Scientist: The target is a DUF1515 domain-containing protein from an uncultured Caudovirales phage.

Target sequence: MSDSLHREMGAHEKAIETLEREVREMRAALVRIEATLAETKGGVRTLLGVASVAGAVGAGLVKWLAYLKSGA

Starting binder: SLKKRMAKLEKDLKINKVKIKELKARAKGDIAYITKALAALENGPPMPGTAHTIAVLKRNKAKAKHFLKLLNYYEKELDRLIASFEKLKAIVQ

Folding the sequences together gives this model.
């Protein structure tokens, strides 16, 4: 049996094993990125929702206060 | 902080886009190498251990092809995440 062929096959099998591990790591990385993006989107939506509610309440108060002033 | 989270997310997206292209190239290289090695062994004289070596190479070729299919799928997933991130970045700016 050729020592060169055996050595080349051993090196190539290790390369395939390394590739398999890195593909698994890529999947894990994508799962983490998707989770982080979803969390960030939720935070932005919450901030926009709070600002919208605060604006509506403020506008309502101004209108109500203006109504009271015109009654005098 | 939102700004720090956005910056880290952008960095992670860029790093993984480079990495997935690298992994695809390695999988394609492995397939090409194994294809040539199989041709040489199947066309050459039978030697002790040749049948076992051919079987191992065929198995590893199938594995590399499977990994390339997974990487193509992950690349599509990553591209969707990048597009989603860019929309969010536009909103925050």
């Amino acid at each position: 049996m050729s020592d060169s062929l055996h050595r080349e096959m051993g090196a190539h099998e290790k390369a395939i094993e390394t590739l398999e591990r890195e593909v698994r790591e890529m999947r894990a990385a994508l799962v983490r990125i998707e989770a982080t993006l979803a969390e960030t989107k939720g935070g932005v939506r919450t901030l926009l929702g709070v600002a919208s509610v605060a604006g509506a309440v403020g506008a309502g108060l101004v209108k109500w206060l203006a109504y009271l002033k015109s009654g005098a | 902080s939102l700004k720090k989270r956005m910056a880290k997310l952008e960095k992670d997206l860029k790093i993984n886009k480079v990495k997935i292209k690298e992994l695809k190239a390695r999988a394609k290289g492995d397939i090409a190498y194994i294809t040539k090695a199989l041709a040489a062994l199947e066309n050459g004289p039978p030697m002790p251990g040749t049948a076992h070596t051919i079987a191992v190479l065929k198995r590893n070729k199938a594995k590399a092809k499977h990994f390339l299919k997974l990487l193509n799928y992950y690349e599509k997933e990553l591209d969707r995440l990048i597009a989603s991130f860019e929309k969010l970045k536009a909103i925050v700016q």

Colleague: Nothing here comes from an assay; the structures and all effects on binding are a model's predictions.

Scientist: What happens to binding when the binder's glycine 29 goes to alanine?

Colleague: It likely stays put. Neither residue, here in the first helix, makes steady contact with the target. Elsewhere, binder Arg59 loses its salt bridge to target Glu13, at no evident cost. The starting binder remains the parent sequence.

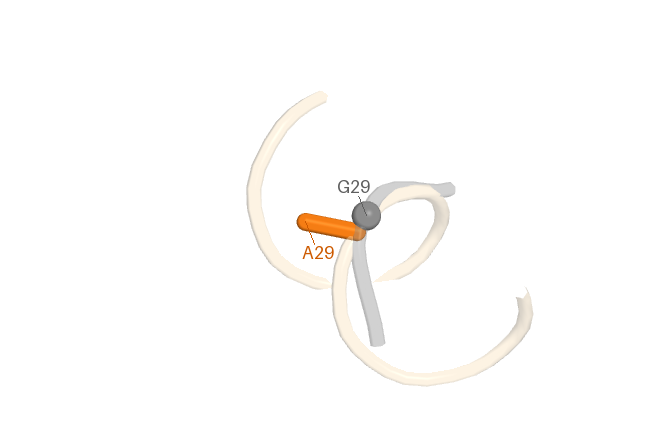
Glycine 29 to alanine, with no target residue near enough to draw; close-ups show old side chains in gray, new ones in orange and target residues in blue. Each close-up shows one of several predicted models, with close polar atoms joined by dashes; the text counts only contacts that most of the models share.

Scientist: How does threonine 53 to isoleucine fare against the parent sequence?

Colleague: About equally, by prediction. In the second helix, Thr53 rests against target Met9, and isoleucine also reaches the target's Met1 and Leu5. A greasier side chain suits those neighbors, but the extra contact brings no clear gain, so threonine stays.

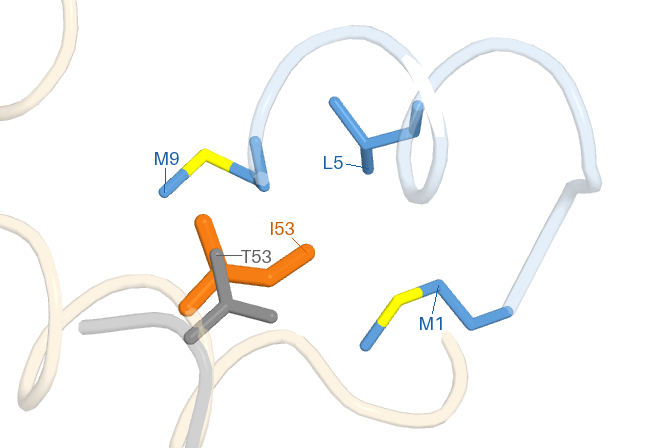
Threonine 53 to isoleucine, with target Met1, Leu5 and Met9.

Scientist: What does leucine 70 to glutamate, with leucine 71 to phenylalanine, do to affinity?

Colleague: It reduces the predicted affinity, so both are dropped. The two leucines, in the second helix, lie against target Val23. The mutant has no reliable placement on the target, so its contacts can't be read. Either the charge or the bulkier ring could disturb that nonpolar patch.

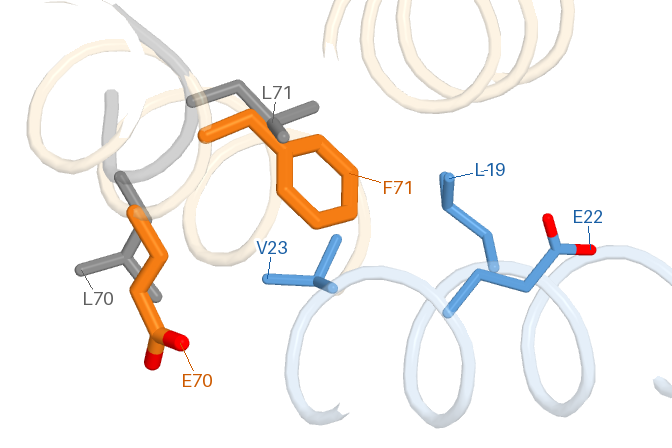
Leucine 70 to glutamate and leucine 71 to phenylalanine, overlaid on the parent's pose with target Leu19, Glu22 and Val23.

Scientist: What happens with glycine 49 to isoleucine plus leucine 71 to phenylalanine?

Colleague: Binding likely goes down, and the parent sequence stands. Gly49, in the loop between the helices, only grazes target Met1, and again the mutant's placement is uncertain. Phe71 is common to both setbacks, which suggests the ring fits poorly by target Val23, although losing a flexible loop glycine could also hurt.

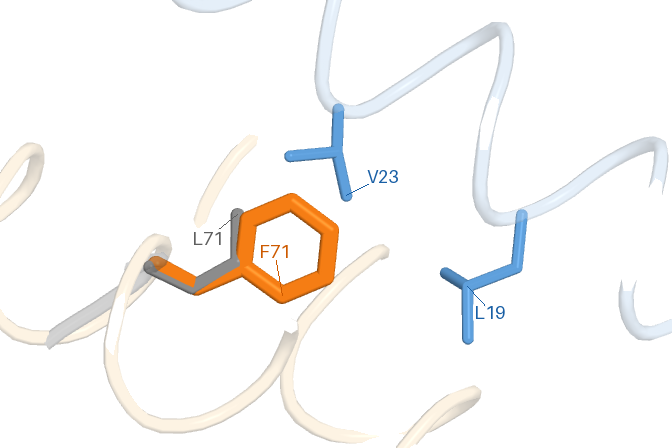
Leucine 71 to phenylalanine, overlaid on the parent's pose with target Leu19 and Val23.

Scientist: How does leucine 23 to methionine fare alongside leucine 70 to glutamate?

Colleague: The prediction is about level, so neither is kept. In the first helix, Met23 retains leucine's contacts with target Glu22 and Met26 and adds Val23. Binder Glu70 still leans on that valine, while binder Lys19 loses its salt bridge to Glu22 and binder Arg5 leaves target Thr40. Glutamate being tolerated here casts more suspicion on Phe71.

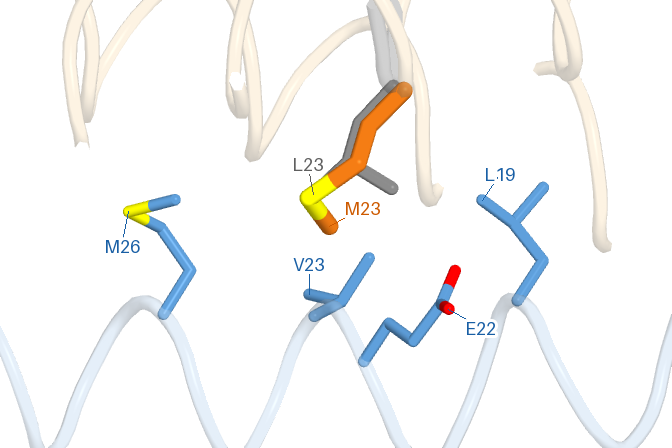
Leucine 23 to methionine, with target Leu19, Glu22, Val23 and Met26.

Scientist: What do alanine 7 to lysine and isoleucine 91 to leucine do to affinity?

Colleague: They likely leave it alone, and aren't carried forward. Position 7, in the first helix, has no steady target contact either way. Near the end of the second helix, Ile91 skims target Val44 and Leu48, and leucine skims only Leu48. Both positions seem too peripheral to matter much.

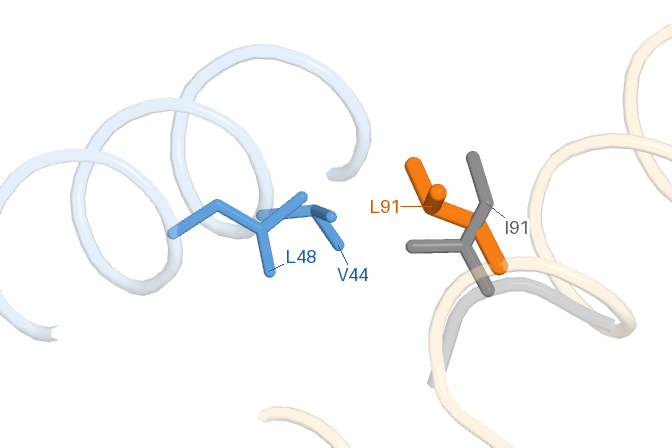
Isoleucine 91 to leucine, with target Val44 and Leu48.

Scientist: What happens to binding with leucine 13 to methionine?

Colleague: It likely goes up, and this mutant becomes the parent sequence. Both residues press on target Ile33 from the first helix, but the changes come nearby. Binder Leu9 gains target Ile33, binder Leu23 gains target Leu19, and binder Leu81 gains target Leu37, though binder Arg5 lets go of target Thr40. Flexible, unbranched methionine may let the nonpolar surfaces settle together more closely.

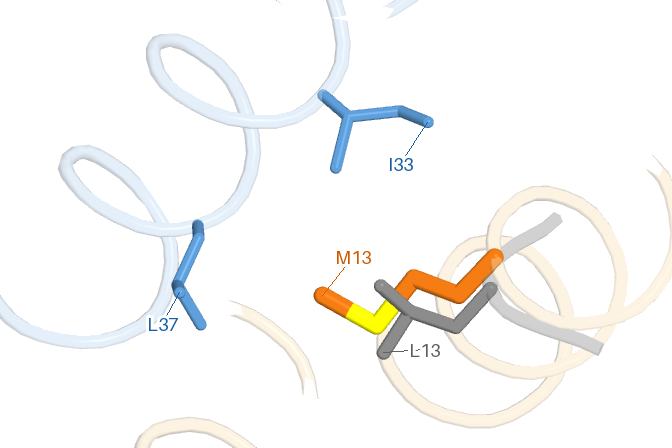
Leucine 13 to methionine, with target Ile33 and Leu37.

Scientist: How does leucine 81 to proline compare?

Colleague: It is predicted to fare about equally, and isn't adopted. Leu81, in the second helix, lies against target Glu34 and Leu37. The mutant binds in a different pose, with Pro81 just brushing target Leu19 and Glu22. Proline tends to disrupt helices, and the contacts don't explain the tie, so I wouldn't call the replacement harmless.

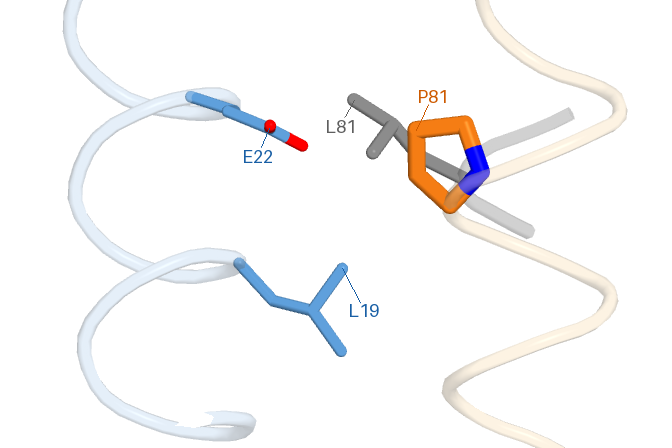
Leucine 81 to proline, overlaid in the mutant's pose with target Leu19 and Glu22.

Scientist: What does lysine 63 to arginine, with phenylalanine 85 to tyrosine, do to affinity?

Colleague: It raises the predicted affinity, and both join the parent sequence. Both are in the second helix. Lys63 rests on target Ile16, whereas Arg63 forms salt bridges with target Glu13 and Glu20, its broad charged tip being well suited to two carboxylates. Tyr85 keeps phenylalanine's contact with target Leu37, and binder Asp30 parts from target His12. The bridges are a plausible cause, but neither replacement appears alone.

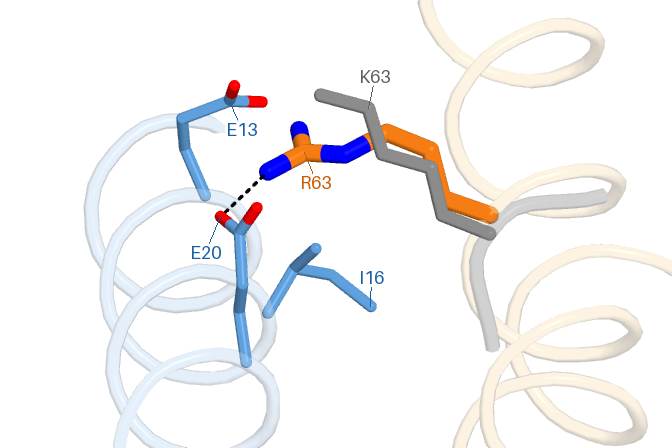
Lysine 63 to arginine, with target Glu13, Ile16 and Glu20.

Scientist: What happens with leucine 9 to valine?

Colleague: Binding likely falls sharply, so leucine stays. From the first helix, Leu9 spans target Ile33, Thr36 and Leu37. The mutant takes another pose altogether, with Val9 against target Ile16 and Glu20. Valine is shorter and less favorable in a helix, so it probably can't fill that nonpolar patch and hold the alignment.

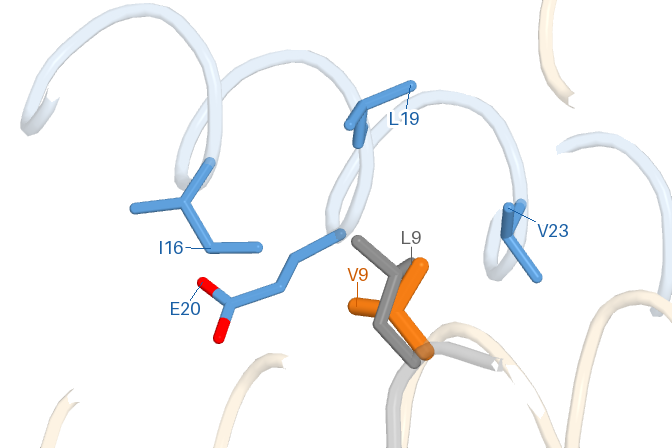
Leucine 9 to valine, overlaid in the mutant's pose with target Ile16, Leu19, Glu20 and Val23.

Scientist: How do leucine 2 to glutamate and leucine 70 to valine fare?

Colleague: About equally in the prediction, so the parent sequence is unchanged. Leu2, at the start of the first helix, contacts target Val44 and Leu47, while glutamate only skirts Thr40, Gly43 and Leu47. Binder Val70 hardly reaches target Val23. Meanwhile, binder Arg5 gains a salt bridge to target Glu39 and contacts with Thr36 and Thr40, perhaps offsetting the lost packing.

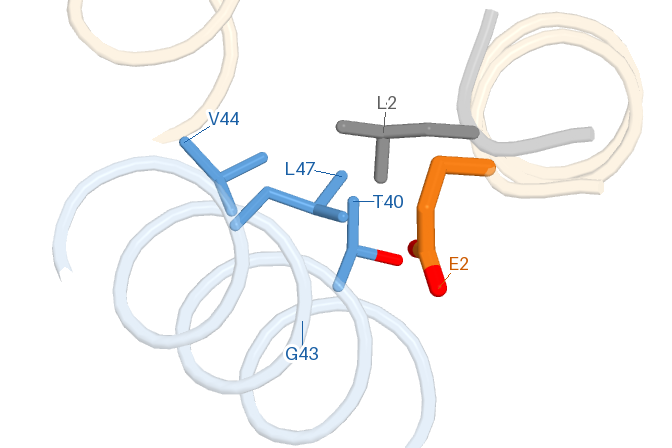
Leucine 2 to glutamate, with target Thr40, Gly43, Val44 and Leu47.

Scientist: What do arginine 59 to lysine and leucine 71 to asparagine do to affinity?

Colleague: They reduce it greatly in the model, and both are discarded. In the second helix, Arg59 only grazes target Glu13, and lysine has no steady partner. Leu71's packing on target Val23 gives way to faint contacts between asparagine and target Leu30 and Ile33. The pose shifts, separating binder Asp12, Thr53 and Leu81 from target Arg32, Met9 and Leu37, respectively. I suspect polar asparagine in a nonpolar site, though the pairing prevents certainty.

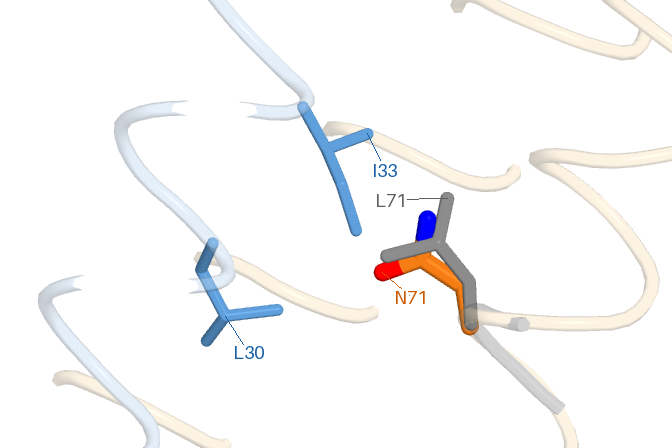
Leucine 71 to asparagine, overlaid in the mutant's pose with target Leu30 and Ile33.

Scientist: What happens to binding with alanine 27 to leucine?

Colleague: It likely drops steeply, so alanine stays. Ala27, in the first helix, just touches target Leu19. Leucine ends up against distant target Leu37, in a different pose. That suggests the original arrangement has no room for a larger side chain here.

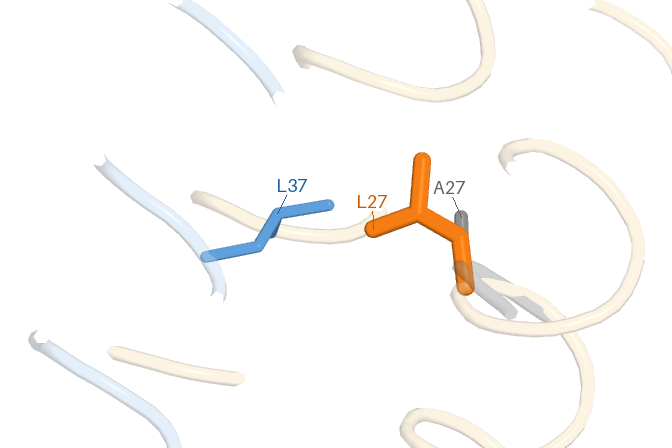
Alanine 27 to leucine, overlaid in the mutant's pose with target Leu37.

Scientist: How does aspartate 30 to leucine, with tyrosine 33 to isoleucine, fare?

Colleague: Better, by prediction, and this becomes the parent sequence. In the first helix, Asp30 sits against target Ile16, while leucine covers target His12, Ala15 and Ile16. Binder Ile33 keeps tyrosine's contact with His12. Elsewhere, binder Leu41 and Thr53 reach target Leu5, binder Arg5 pairs with target Glu39, and binder Leu57 leaves target Met9. Removing a charge from a largely nonpolar patch may be what helps, but the credit belongs to the pair.

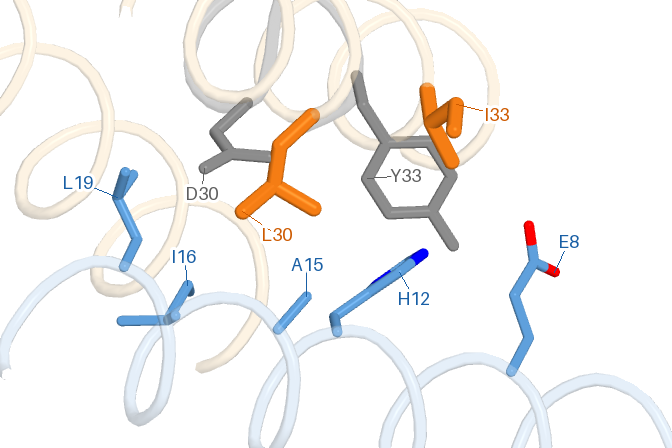
Aspartate 30 to leucine and tyrosine 33 to isoleucine, with target Glu8, His12, Ala15, Ile16 and Leu19.

Scientist: What does leucine 78 to tryptophan do to affinity?

Colleague: It likely reduces it, and leucine is retained. Leu78, in the second helix, meets target Leu30. Tryptophan lies against target Met26 instead, with the binder in another pose. Its large, rigid ring probably doesn't fit the space leucine fills.

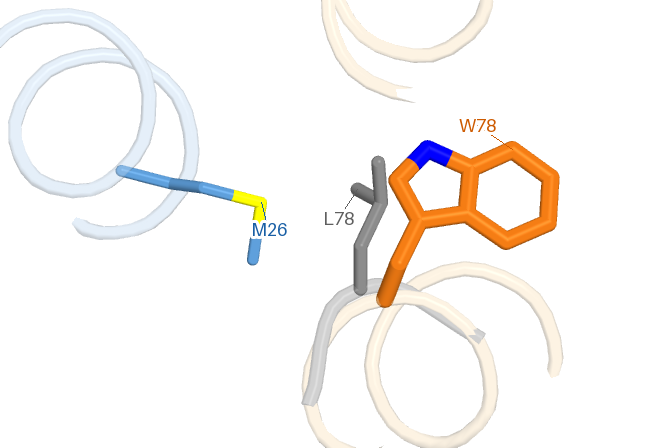
Leucine 78 to tryptophan, overlaid in the mutant's pose with target Met26.

Scientist: What happens with alanine 27 to phenylalanine?

Colleague: Predicted binding goes down a long way, so it isn't kept. Where alanine only brushes target Leu19, the ring packs against Leu19 and Val23, and binder Arg26 also gains Leu19. But binder Lys19 loses its bridge to target Glu22, binder Leu23 loses target Leu19, and binder Leu30 loses target Ala15. As with leucine here, bulk seems to cost more than its new contacts return.

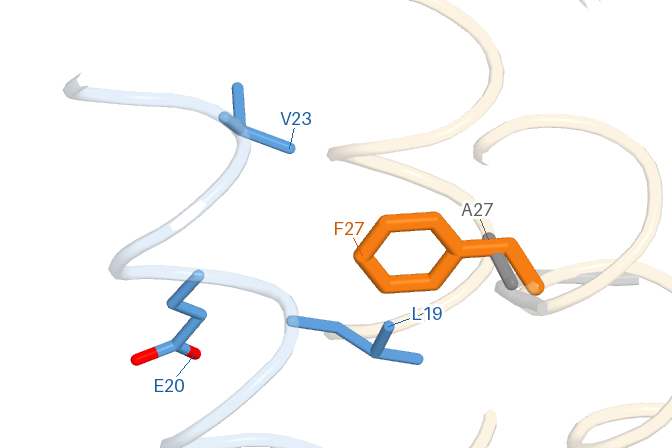
Alanine 27 to phenylalanine, with target Leu19, Glu20 and Val23.

Scientist: How do methionine 6 to lysine and aspartate 12 to leucine fare?

Colleague: Much worse, by prediction, and neither is kept. Both are in the first helix. Met6 rests on target Thr40, whereas lysine finds no steady contact. Asp12 lies against target Ile33, but leucine only skims target Val23, Arg24 and Arg27 as the pose shifts. Binder Leu9 and Leu81 lose target Ile33 and Leu37, and binder Asn60 loses its hydrogen bond to target Glu13. The added charge or the lost aspartate could each upset the alignment.

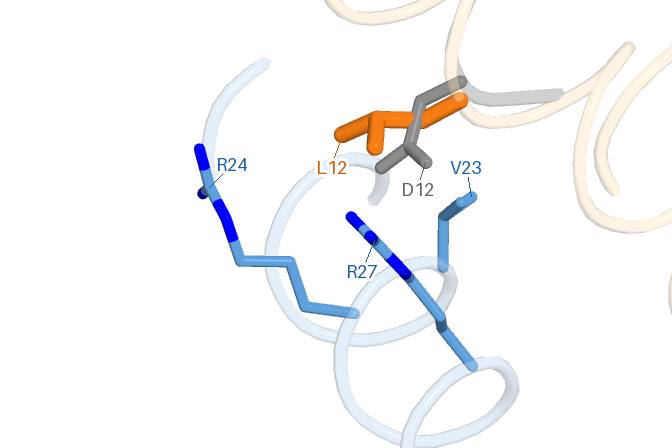
Aspartate 12 to leucine, overlaid in the mutant's pose with target Val23, Arg24 and Arg27.

Scientist: Which design comes out best overall?

Colleague: The one carrying leucine 13 to methionine, lysine 63 to arginine, phenylalanine 85 to tyrosine, aspartate 30 to leucine and tyrosine 33 to isoleucine. It is predicted to bind far better than the starting binder, with a confidently modelled interface.

Final binder: SLKKRMAKLEKDMKINKVKIKELKARAKGLIAIITKALAALENGPPMPGTAHTIAVLKRNKARAKHFLKLLNYYEKELDRLIASYEKLKAIVQ

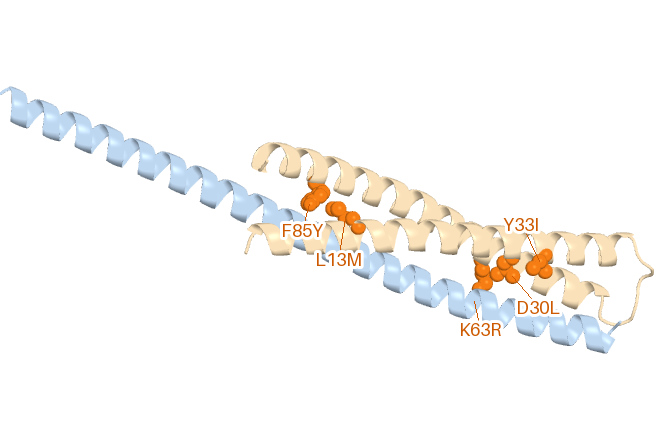
The whole final complex, with the target pale blue, the binder pale orange and side chains that differ from the start as orange spheres.

Scientist: So what does this target want from a binder?

Colleague: The predictions favor two helices laying fitted nonpolar side chains along the target's helical surface. Binder Leu9, Met13, Leu81 and Tyr85 cover target Ile33 and Leu37. Binder Phe67, Leu71 and Leu78 cover the stretch from target Leu19 to Leu30, and binder Leu30 and Ile33 meet target His12. Positive side chains suit the flanking glutamates: binder Arg63 for Glu13 and Glu20, Lys19 and Arg26 for Glu22, and Arg5 for Glu39.

Binder positions 2, 7, 29, 53, 70 and 91 appear more forgiving. The predictions argue against enlarging Ala27, shortening Leu9 or putting tryptophan at 78. Less certainly, because the replacements come in pairs, they disfavor phenylalanine or asparagine at 71, and changing Met6 and Asp12 together. Added bulk looks useful only where it leaves the neighboring contacts in place.